The target was holo-[acyl-carrier-protein] synthase from Nocardia: MTRIAPHSVLLPAISGPTALSAGVDIAAVDRIRTLLAAGNAFCEQVFRPAEIAYCTAFRDPAPHFAARFGAKEATLKALRLGLGVPPATRRLRDIEVCRTTGAPHLLLHHRMATLARRRGLTGATVSLSHDGDYALAWVLLAGQGCG

The starting design was a 94-residue minibinder: MKKKLKYLKINIGNNGPAPNTDGLEEKIEKLTEELEKAFKDFVKSKDRSEEAVEKLADRQAKALKDFYRSHGDEDIELEYEIEFEEEDEDEEEN

Co-folded model of the target and the binder:
Amino acid sequence: MTRIAPHSVLLPAISGPTALSAGVDIAAVDRIRTLLAAGNAFCEQVFRPAEIAYCTAFRDPAPHFAARFGAKEATLKALRLGLGVPPATRRLRDIEVCRTTGAPHLLLHHRMATLARRRGLTGATVSLSHDGDYALAWVLLAGQGCG
Amino acid sequence: MKKKLKYLKINIGNNGPAPNTDGLEEKIEKLTEELEKAFKDFVKSKDRSEEAVEKLADRQAKALKDFYRSHGDEDIELEYEIEFEEEDEDEEEN
């Protein structure tokens, strides 16, 4: 199979047999609201332009940012526990929660994309929700764990 | 000192062979529903005590463990991370 080696990789929905690793993250919406109110630095350091555009289209963006922040954190933890990747806070921007038709997906950039290809990641499930003062994200990663 | 939940993180993975994936899509849907129900029950209760957070964590951890065990996974690792922050009860008192 011929494949262009892009700086990004979109993880499709999980199908077929594979090793699984999961992360769940519940985060306080007000924590994210405070970080957003402090200026643009947090937002630009953590989120990709498409994520910012999506979240700011809502009347209250904070729960949507909080859910995506949680998904990025859950992804890093799932990579660490199941795939042996050390945590790196500066890589959150390289884990993009991408909205396509229907369910959200992960689009991994730069070093995260390289890691995904090297570790044989084949798919992901991403689920986001928020209710009241908290946001929930959970991520299931599928990969072969070769390293 | 009074605390409120800053975040709850639960991670689970396996180091063993590839799991049995029969009915995987349906099992993923069931897990999603169980995680969300635990979350919504926690929010609806309005109880933010450490005990309530631990109960939430236990419910979500159980759902994750049940999901992995339904695939025959026996070599699972699970990690909690719970962080509280000082509640700013302020003080904007009269």
């Amino acid at each position: 199979m011929t494949r262009i080696a892009p700086h990004s990789v979109l993880l499709p929905a999980i199908s077929g047999p594979t090793a699984l690793s999961a992360g769940v993250d519940i985060a306080a919406v007000d924590r994210i609201r405070t970080l957003l109110a402090a200026g643009n630095a947090f937002c630009e350091q953590v989120f990709r332009p498409a994520e910012i555009a999506y979240c700011t289209a809502f009347r209250d963006p904070a729960p949507h940012f909080a859910a995506r922040f949680g998904a990025k954190e859950a992804t890093l933890k799932a990579l660490r526990l199941g795939l042996g990747v050390p945590p790196a806070t500066r890589r959150l921007r390289d884990i993009e929660v991408c909205r396509t038709t229907g369910a959200p997906h992960l689009l991994l950039h730069h070093r995260m994309a390289t890691l995904a290809r090297r570790r044989g990641l084949t798919g992901a499930t991403v689920s986001l929700s928020h209710d009241g003062d908290y946001a929930l994200a959970w991520v299931l990663l599928a990969g072969q764990g070769c390293g | 000192m009074k605390k409120k939940l800053k975040y709850l993180k639960i991670n689970i993975g396996n180091n063993g062979p590839a799991p049995n994936t029969d009915g995987l899509e349906e099992k993923i849907e069931k897990l999603t529903e169980e995680l969300e129900k635990a979350f919504k029950d926690f929010v609806k209760s309005k109880d933010r005590s450490e005990e309530a957070v631990e109960k939430l964590a236990d419910r979500q951890a159980k759902a994750l463990k049940d999901f992995y065990r339904s695939h025959g996974d026996e070599d699972i690792e699970l990690e909690y991370e719970i962080e509280f922050e000082e509640e700013d009860e302020d003080e904007e008192e009269n």

The site centred on a target sheet. The binder's first strand paired with the target strand running from Ala22 to Ala28, beside the charged target residues Asp25, Glu73 and Lys77. The binder's helices covered a largely hydrophobic face that included target Val24, Ile26, Tyr134, Leu136, Trp138 and Leu140. Every structure and binding effect described here was computed, and none was measured.

## Candidate 1: Leu8→Asp + Leu31→Phe

Binder Leu8, in the first strand, met target Ile26 through backbone hydrogen bonding and side-chain contact. Leu31, in the first helix, rested against target Trp138.

The pair was predicted to destabilize the complex severely, and the starting design remained the current lead. No reliable binding arrangement emerged. Burying a carboxylate beside Ile26 was a plausible cause, though the larger Phe may have contributed.

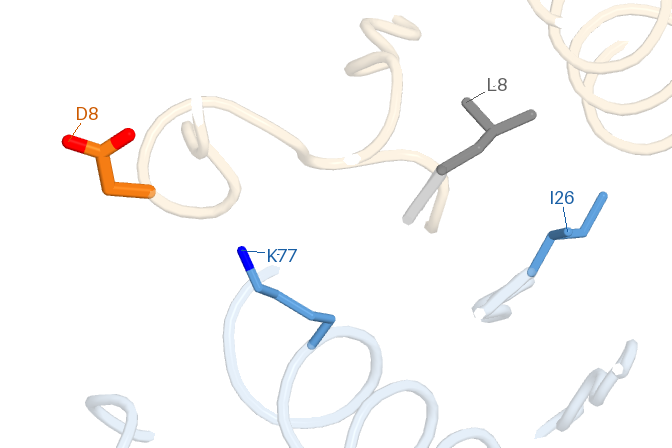
Leu8→Asp, overlaid on the earlier design's pose near target Ile26 and Lys77, with the old side chain gray, the new one orange and target residues blue. Here and below, any dashes link polar atoms that lie close in one sampled model; a bond that most other predictions lack is treated as absent in the text.

## Candidate 2: Ala18→Gln + Pro19→Ser

Both positions lay in a binder loop, where Ala18 grazed target Thr18 and Pro19 sat against target Thr18 and Leu20.

Predicted affinity hardly moved, so neither replacement was kept. Gln18 made fuller contact with Thr18, while Ser19 had no consistent partner. The gain and loss may have cancelled.

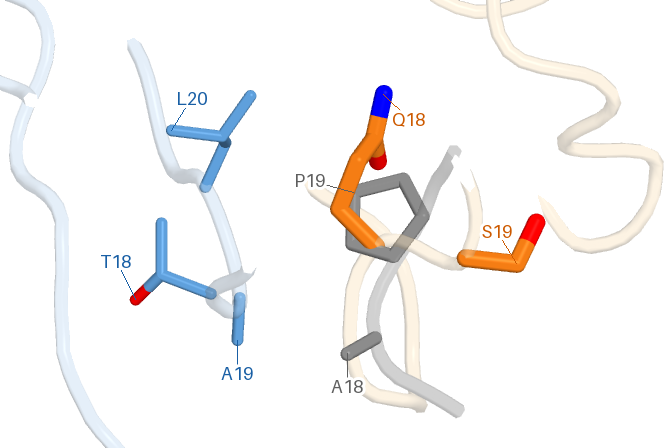
Ala18→Gln + Pro19→Ser, with target Thr18, Ala19 and Leu20.

## Candidate 3: Ile12→Thr

Ile12, at the end of the binder's first strand, leaned on target Ala22 and paired with it backbone to backbone.

This candidate was predicted to bind more tightly and became the current lead. Thr12 preserved the pairing and added a side-chain hydrogen bond to the Ala22 backbone. A smaller, less greasy residue probably fitted better beside this polar backbone, so the new bond was not necessarily the cause.

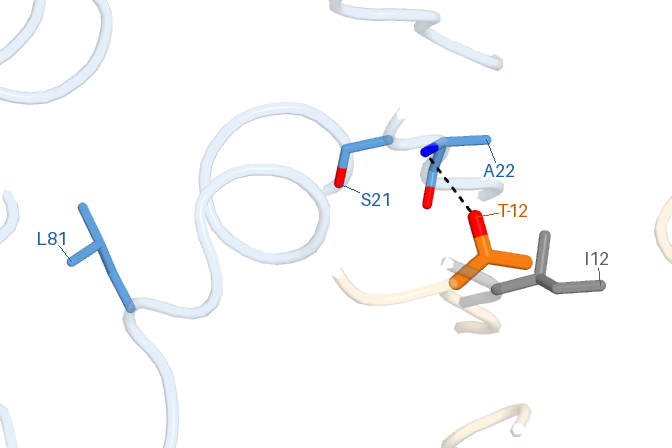
Ile12→Thr, with target Ser21, Ala22 and Leu81.

## Candidate 4: Lys9→Arg

From the binder's first strand, Lys9 lay against target Asp25, Glu73 and Lys77, forming a salt bridge with Glu73.

The predicted effect was neutral, and Lys stayed. Arg9 formed salt bridges with both Asp25 and Glu73 but also approached target Arg31, whose repulsion may have offset the extra attraction.

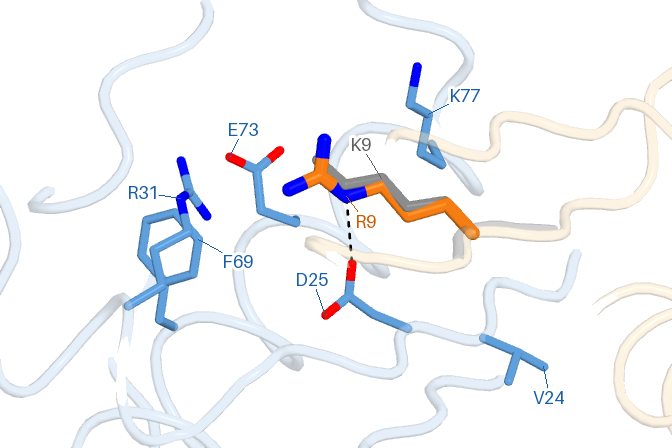
Lys9→Arg, with target Asp25, Arg31, Glu73 and Lys77 among the residues drawn.

## Candidate 5: Gln60→Leu

Gln60, in the binder's second helix, only brushed target Val24, Ile26 and Leu136.

Binding was predicted to stay about the same, and the replacement was dropped. Leu60 made only glancing contact with Val24 and Ile26, while binder Leu35 and Glu36 lost their contacts with target Val24 and Leu136, respectively. Leucine apparently buried too little target surface to help.

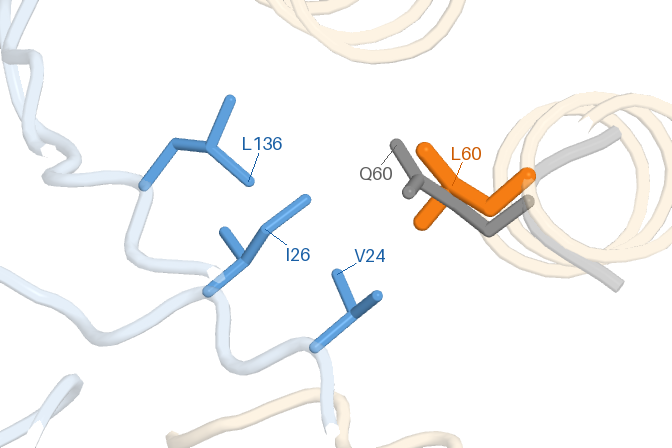
Gln60→Leu, with target Val24, Ile26 and Leu136.

## Candidate 6: Thr12→Ala

Binder Thr12 hydrogen-bonded to the backbone of target Ala22 through both its own backbone and its hydroxyl.

Predicted affinity was essentially unchanged, and the current lead kept Thr. Ala12 retained only the backbone pairing. The hydroxyl thus looked dispensable, suggesting that the earlier gain came mainly from shedding the bulk of Ile.

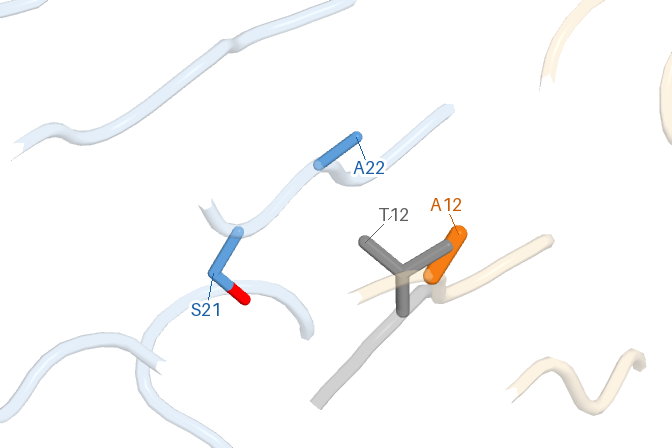
Thr12→Ala, with target Ser21 and Ala22.

## Candidate 7: Tyr7→Val + Lys9→Tyr

In the binder's first strand, Tyr7 lightly touched target Ile26 and Ala27, while Lys9 supplied the salt bridge to target Glu73.

Predicted affinity fell, and the pair was discarded. Val7 just reached target Asp25, and Tyr9 skimmed target Val24 and Lys77. Binder Leu5 also lost its hydrogen bond to target Tyr134. Removing the positive charge beside Asp25 and Glu73 was a likely cause, consistent with the tolerance for Arg, but Val7 could have shared responsibility.

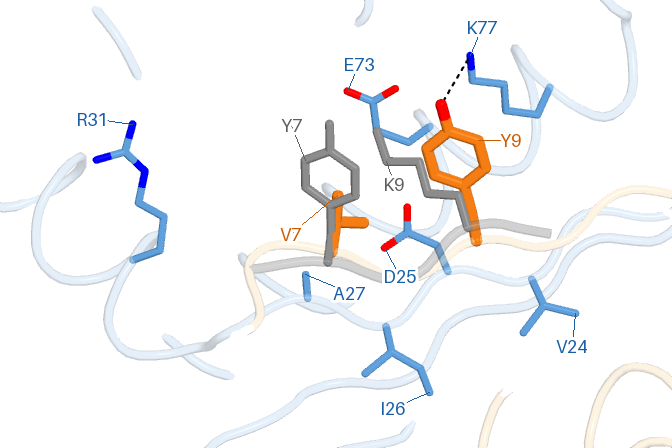
Tyr7→Val + Lys9→Tyr, with target Asp25, Ile26, Ala27, Glu73 and Lys77 among the residues drawn.

## Candidate 8: Tyr7→Arg + Leu31→Ser

Binder Tyr7 had only marginal contact with target Ile26 and Ala27, whereas binder Leu31 lay against target Trp138.

This combination was predicted to bind far more weakly and was set aside. Arg7 gained a salt bridge to target Asp25 and contacts with target Ala27 and Phe69, but came close to the positive target Arg31. Ser31 scarcely reached Trp138, and binder Ile28 lost contact with that ring too. Poorer burial of Trp138, charge repulsion or the loss of Tyr7 could each have mattered.

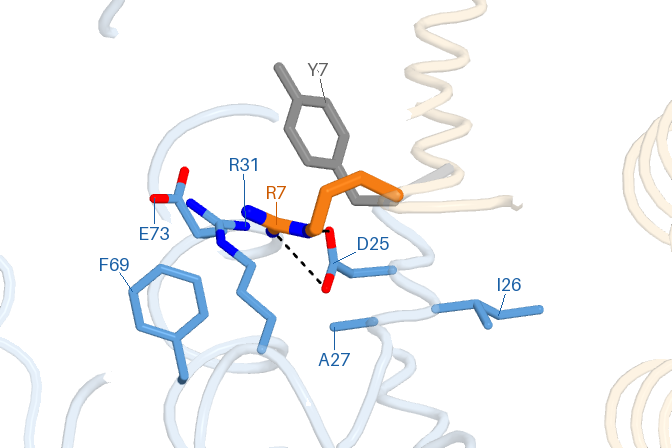
Tyr7→Arg, with target Asp25, Ala27, Arg31 and Phe69 among the residues drawn.

## Candidate 9: Tyr7→Asp + Phe39→Trp

Binder Tyr7 sat at the fringe of target Ile26 and Ala27. Phe39, in the first helix, nestled among target Ile26, His130, Asp131, Tyr134, Ala135 and Leu136.

The predicted effect was strongly negative, leaving the current lead in place. The complex could not be modelled with confidence. Trp may have been too large for the pocket, and Asp, a poor strand former, may have been repelled by target Asp25.

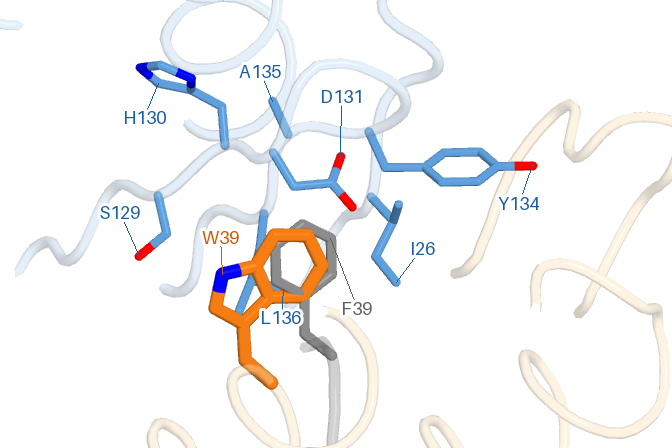
Phe39→Trp, with target Ile26, His130, Tyr134 and Leu136 among the residues drawn.

## Candidate 10: Glu36→Thr

Glu36, in the binder's first helix, rested on target Leu136.

The replacement made no real difference to predicted binding and was not adopted. The shorter Thr36 only grazed target Ser129 and Leu136, so the original contact probably contributed little.

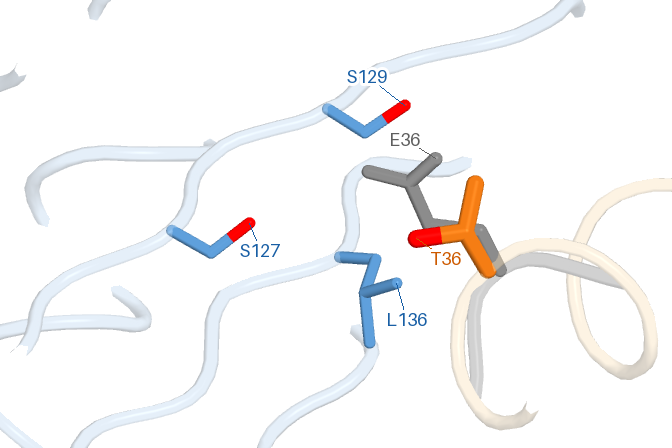
Glu36→Thr, with target Ser127, Ser129 and Leu136.

## Candidate 11: Leu35→Gln + Gln60→Arg

Leu35, in the binder's first helix, contacted target Val24 and Trp138. Binder Gln60 lay just within reach of target Val24, Ile26 and Leu136.

Predicted affinity fell sharply, and neither replacement survived. Gln35 touched the hydrophobic face only faintly, Arg60 pressed against Val24 and Ile26, and binder Leu8 lost its side-chain contact with Ile26. Both replacements brought polar groups to a nonpolar surface, probably shedding water without finding compensating partners.

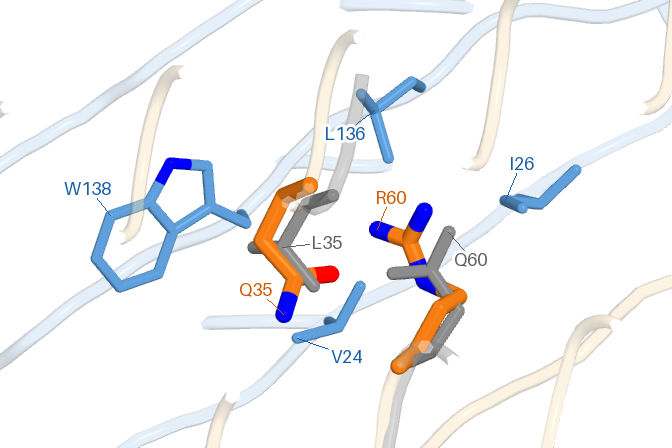
Leu35→Gln + Gln60→Arg, with target Val24, Ile26, Leu136 and Trp138.

## Candidate 12: Lys40→Pro

Lys40, in the binder's first helix, made slight contact with target Asp131.

The replacement was predicted to destabilize the complex greatly and was rejected. Pro40 still brushed Asp131, but further back along the helix, Ile28 lost contact with target Trp138, Thr32 lost its hydrogen bond to that ring, and Glu36 left target Leu136. Proline cannot donate a backbone hydrogen bond, so it probably distorted the helix.

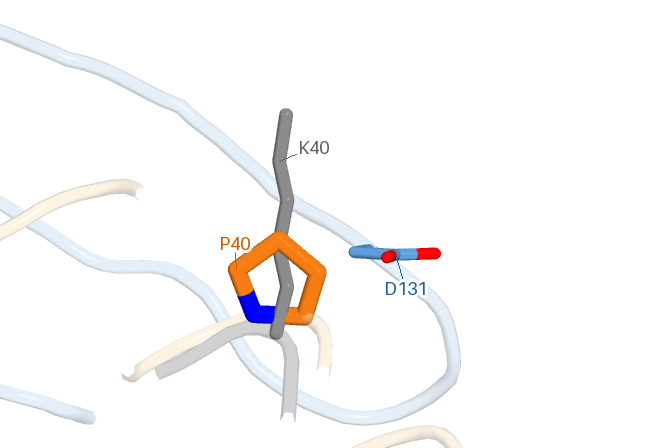
Lys40→Pro, with target Asp131.

## Candidate 13: Pro17→Val + Leu31→Pro

Binder Pro17, in the loop, skimmed target Thr18 and Ala19, while binder Leu31 helped cover target Trp138.

Predicted binding held roughly steady, and the current lead was retained. Val17 remained peripheral, Pro31 kept contact with Trp138, and binder Leu64 now reached the ring as well. Continued nonpolar cover may have sufficed, though the contacts did not explain why this helix accepted proline here.

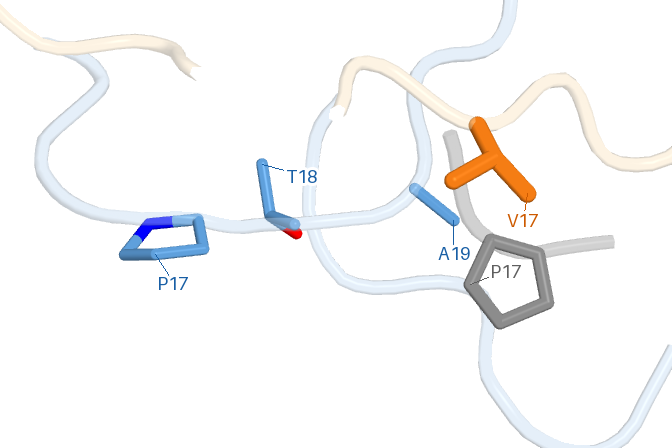
Pro17→Val, with target Pro17, Thr18 and Ala19.

## Candidate 14: Ala18→Leu + Lys40→Arg

In the current lead, binder Ala18 shared a backbone hydrogen bond with target Thr18, and binder Lys40 lightly touched target Asp131.

Predicted affinity rose, making this the new current lead. Leu18 kept the backbone bond and added contact with target Leu20, while Arg40 stayed marginal. Binder Thr12 and Asn15 gained hydrogen bonds to target Ser21 and the Leu20 backbone, respectively. Hydrophobic anchoring of the loop seemed the likelier explanation, but neither replacement was tested alone.

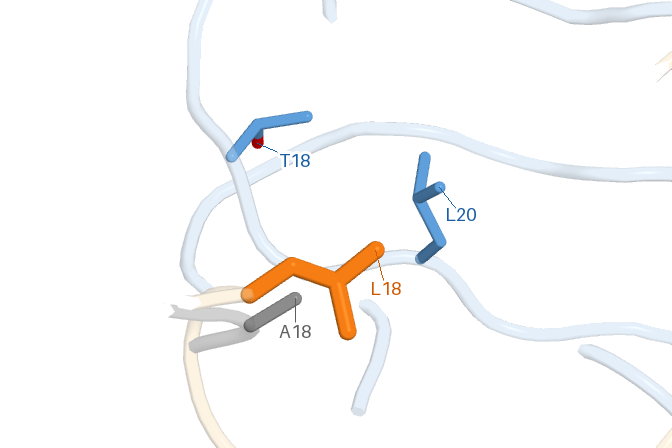
Ala18→Leu, with target Thr18 and Leu20.

## Candidate 15: Gly13→Pro + Tyr68→Phe

Gly13, in the binder loop, grazed target Arg80. Tyr68, in the second helix, lay against target Leu20 and hydrogen-bonded to its backbone.

The candidate was predicted to bind more weakly and was not carried forward. Pro13 still only brushed Arg80. Phe68 contacted target Leu20 and Ala22 but lacked the hydroxyl for the hydrogen bond. That loss, a stiffened loop or both may have been responsible.

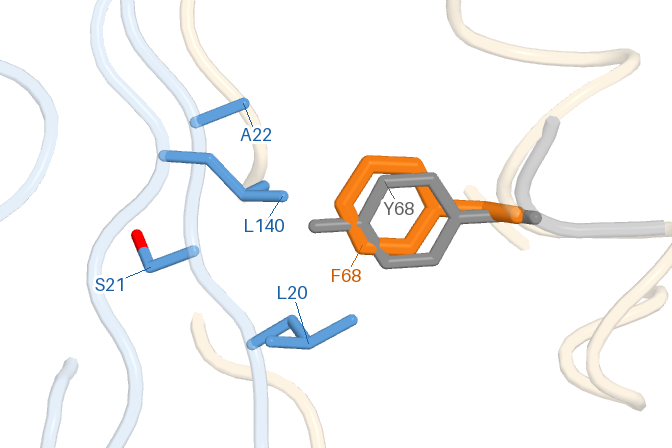
Tyr68→Phe, with target Leu20, Ser21, Ala22 and Leu140.

## The final design and what the target wanted

Candidate 14 was the best overall, carrying Ile12→Thr + Ala18→Leu + Lys40→Arg. Its interface was modelled with confidence, and it was predicted to bind far more tightly than the start.

Its sequence was: MKKKLKYLKINTGNNGPLPNTDGLEEKIEKLTEELEKAFRDFVKSKDRSEEAVEKLADRQAKALKDFYRSHGDEDIELEYEIEFEEEDEDEEEN

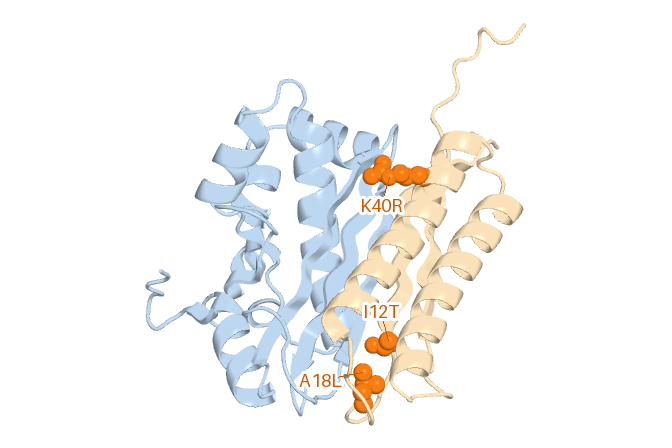
The whole final complex, with the target pale blue, the binder pale orange and side chains differing from the start as orange spheres.

The predictions favored a binder strand paired with the target's backbone through positions 6, 8, 10 and 12. Along it, they favored hydrophobic Leu8 against target Ile26, Lys or Arg at position 9 beside target Asp25 and Glu73, and a small residue at position 12. Near target Leu20, the preferred design had Leu18 and the hydrogen-bonding Tyr68.

On the binder's first helix, the modelled interface relied on Ile28, Leu31, Thr32 and Leu35 around target Trp138, and on Phe39 in the pocket by target Tyr134 and Leu136. Position 36 tolerated Thr, and position 60 tolerated Leu.

The clearest thing to avoid was proline at position 40. The predictions also disfavored polar or charged groups on the hydrophobic face, Trp at position 39, and the loss of Tyr7 or the Tyr68 hydroxyl, although those warnings all came from paired replacements.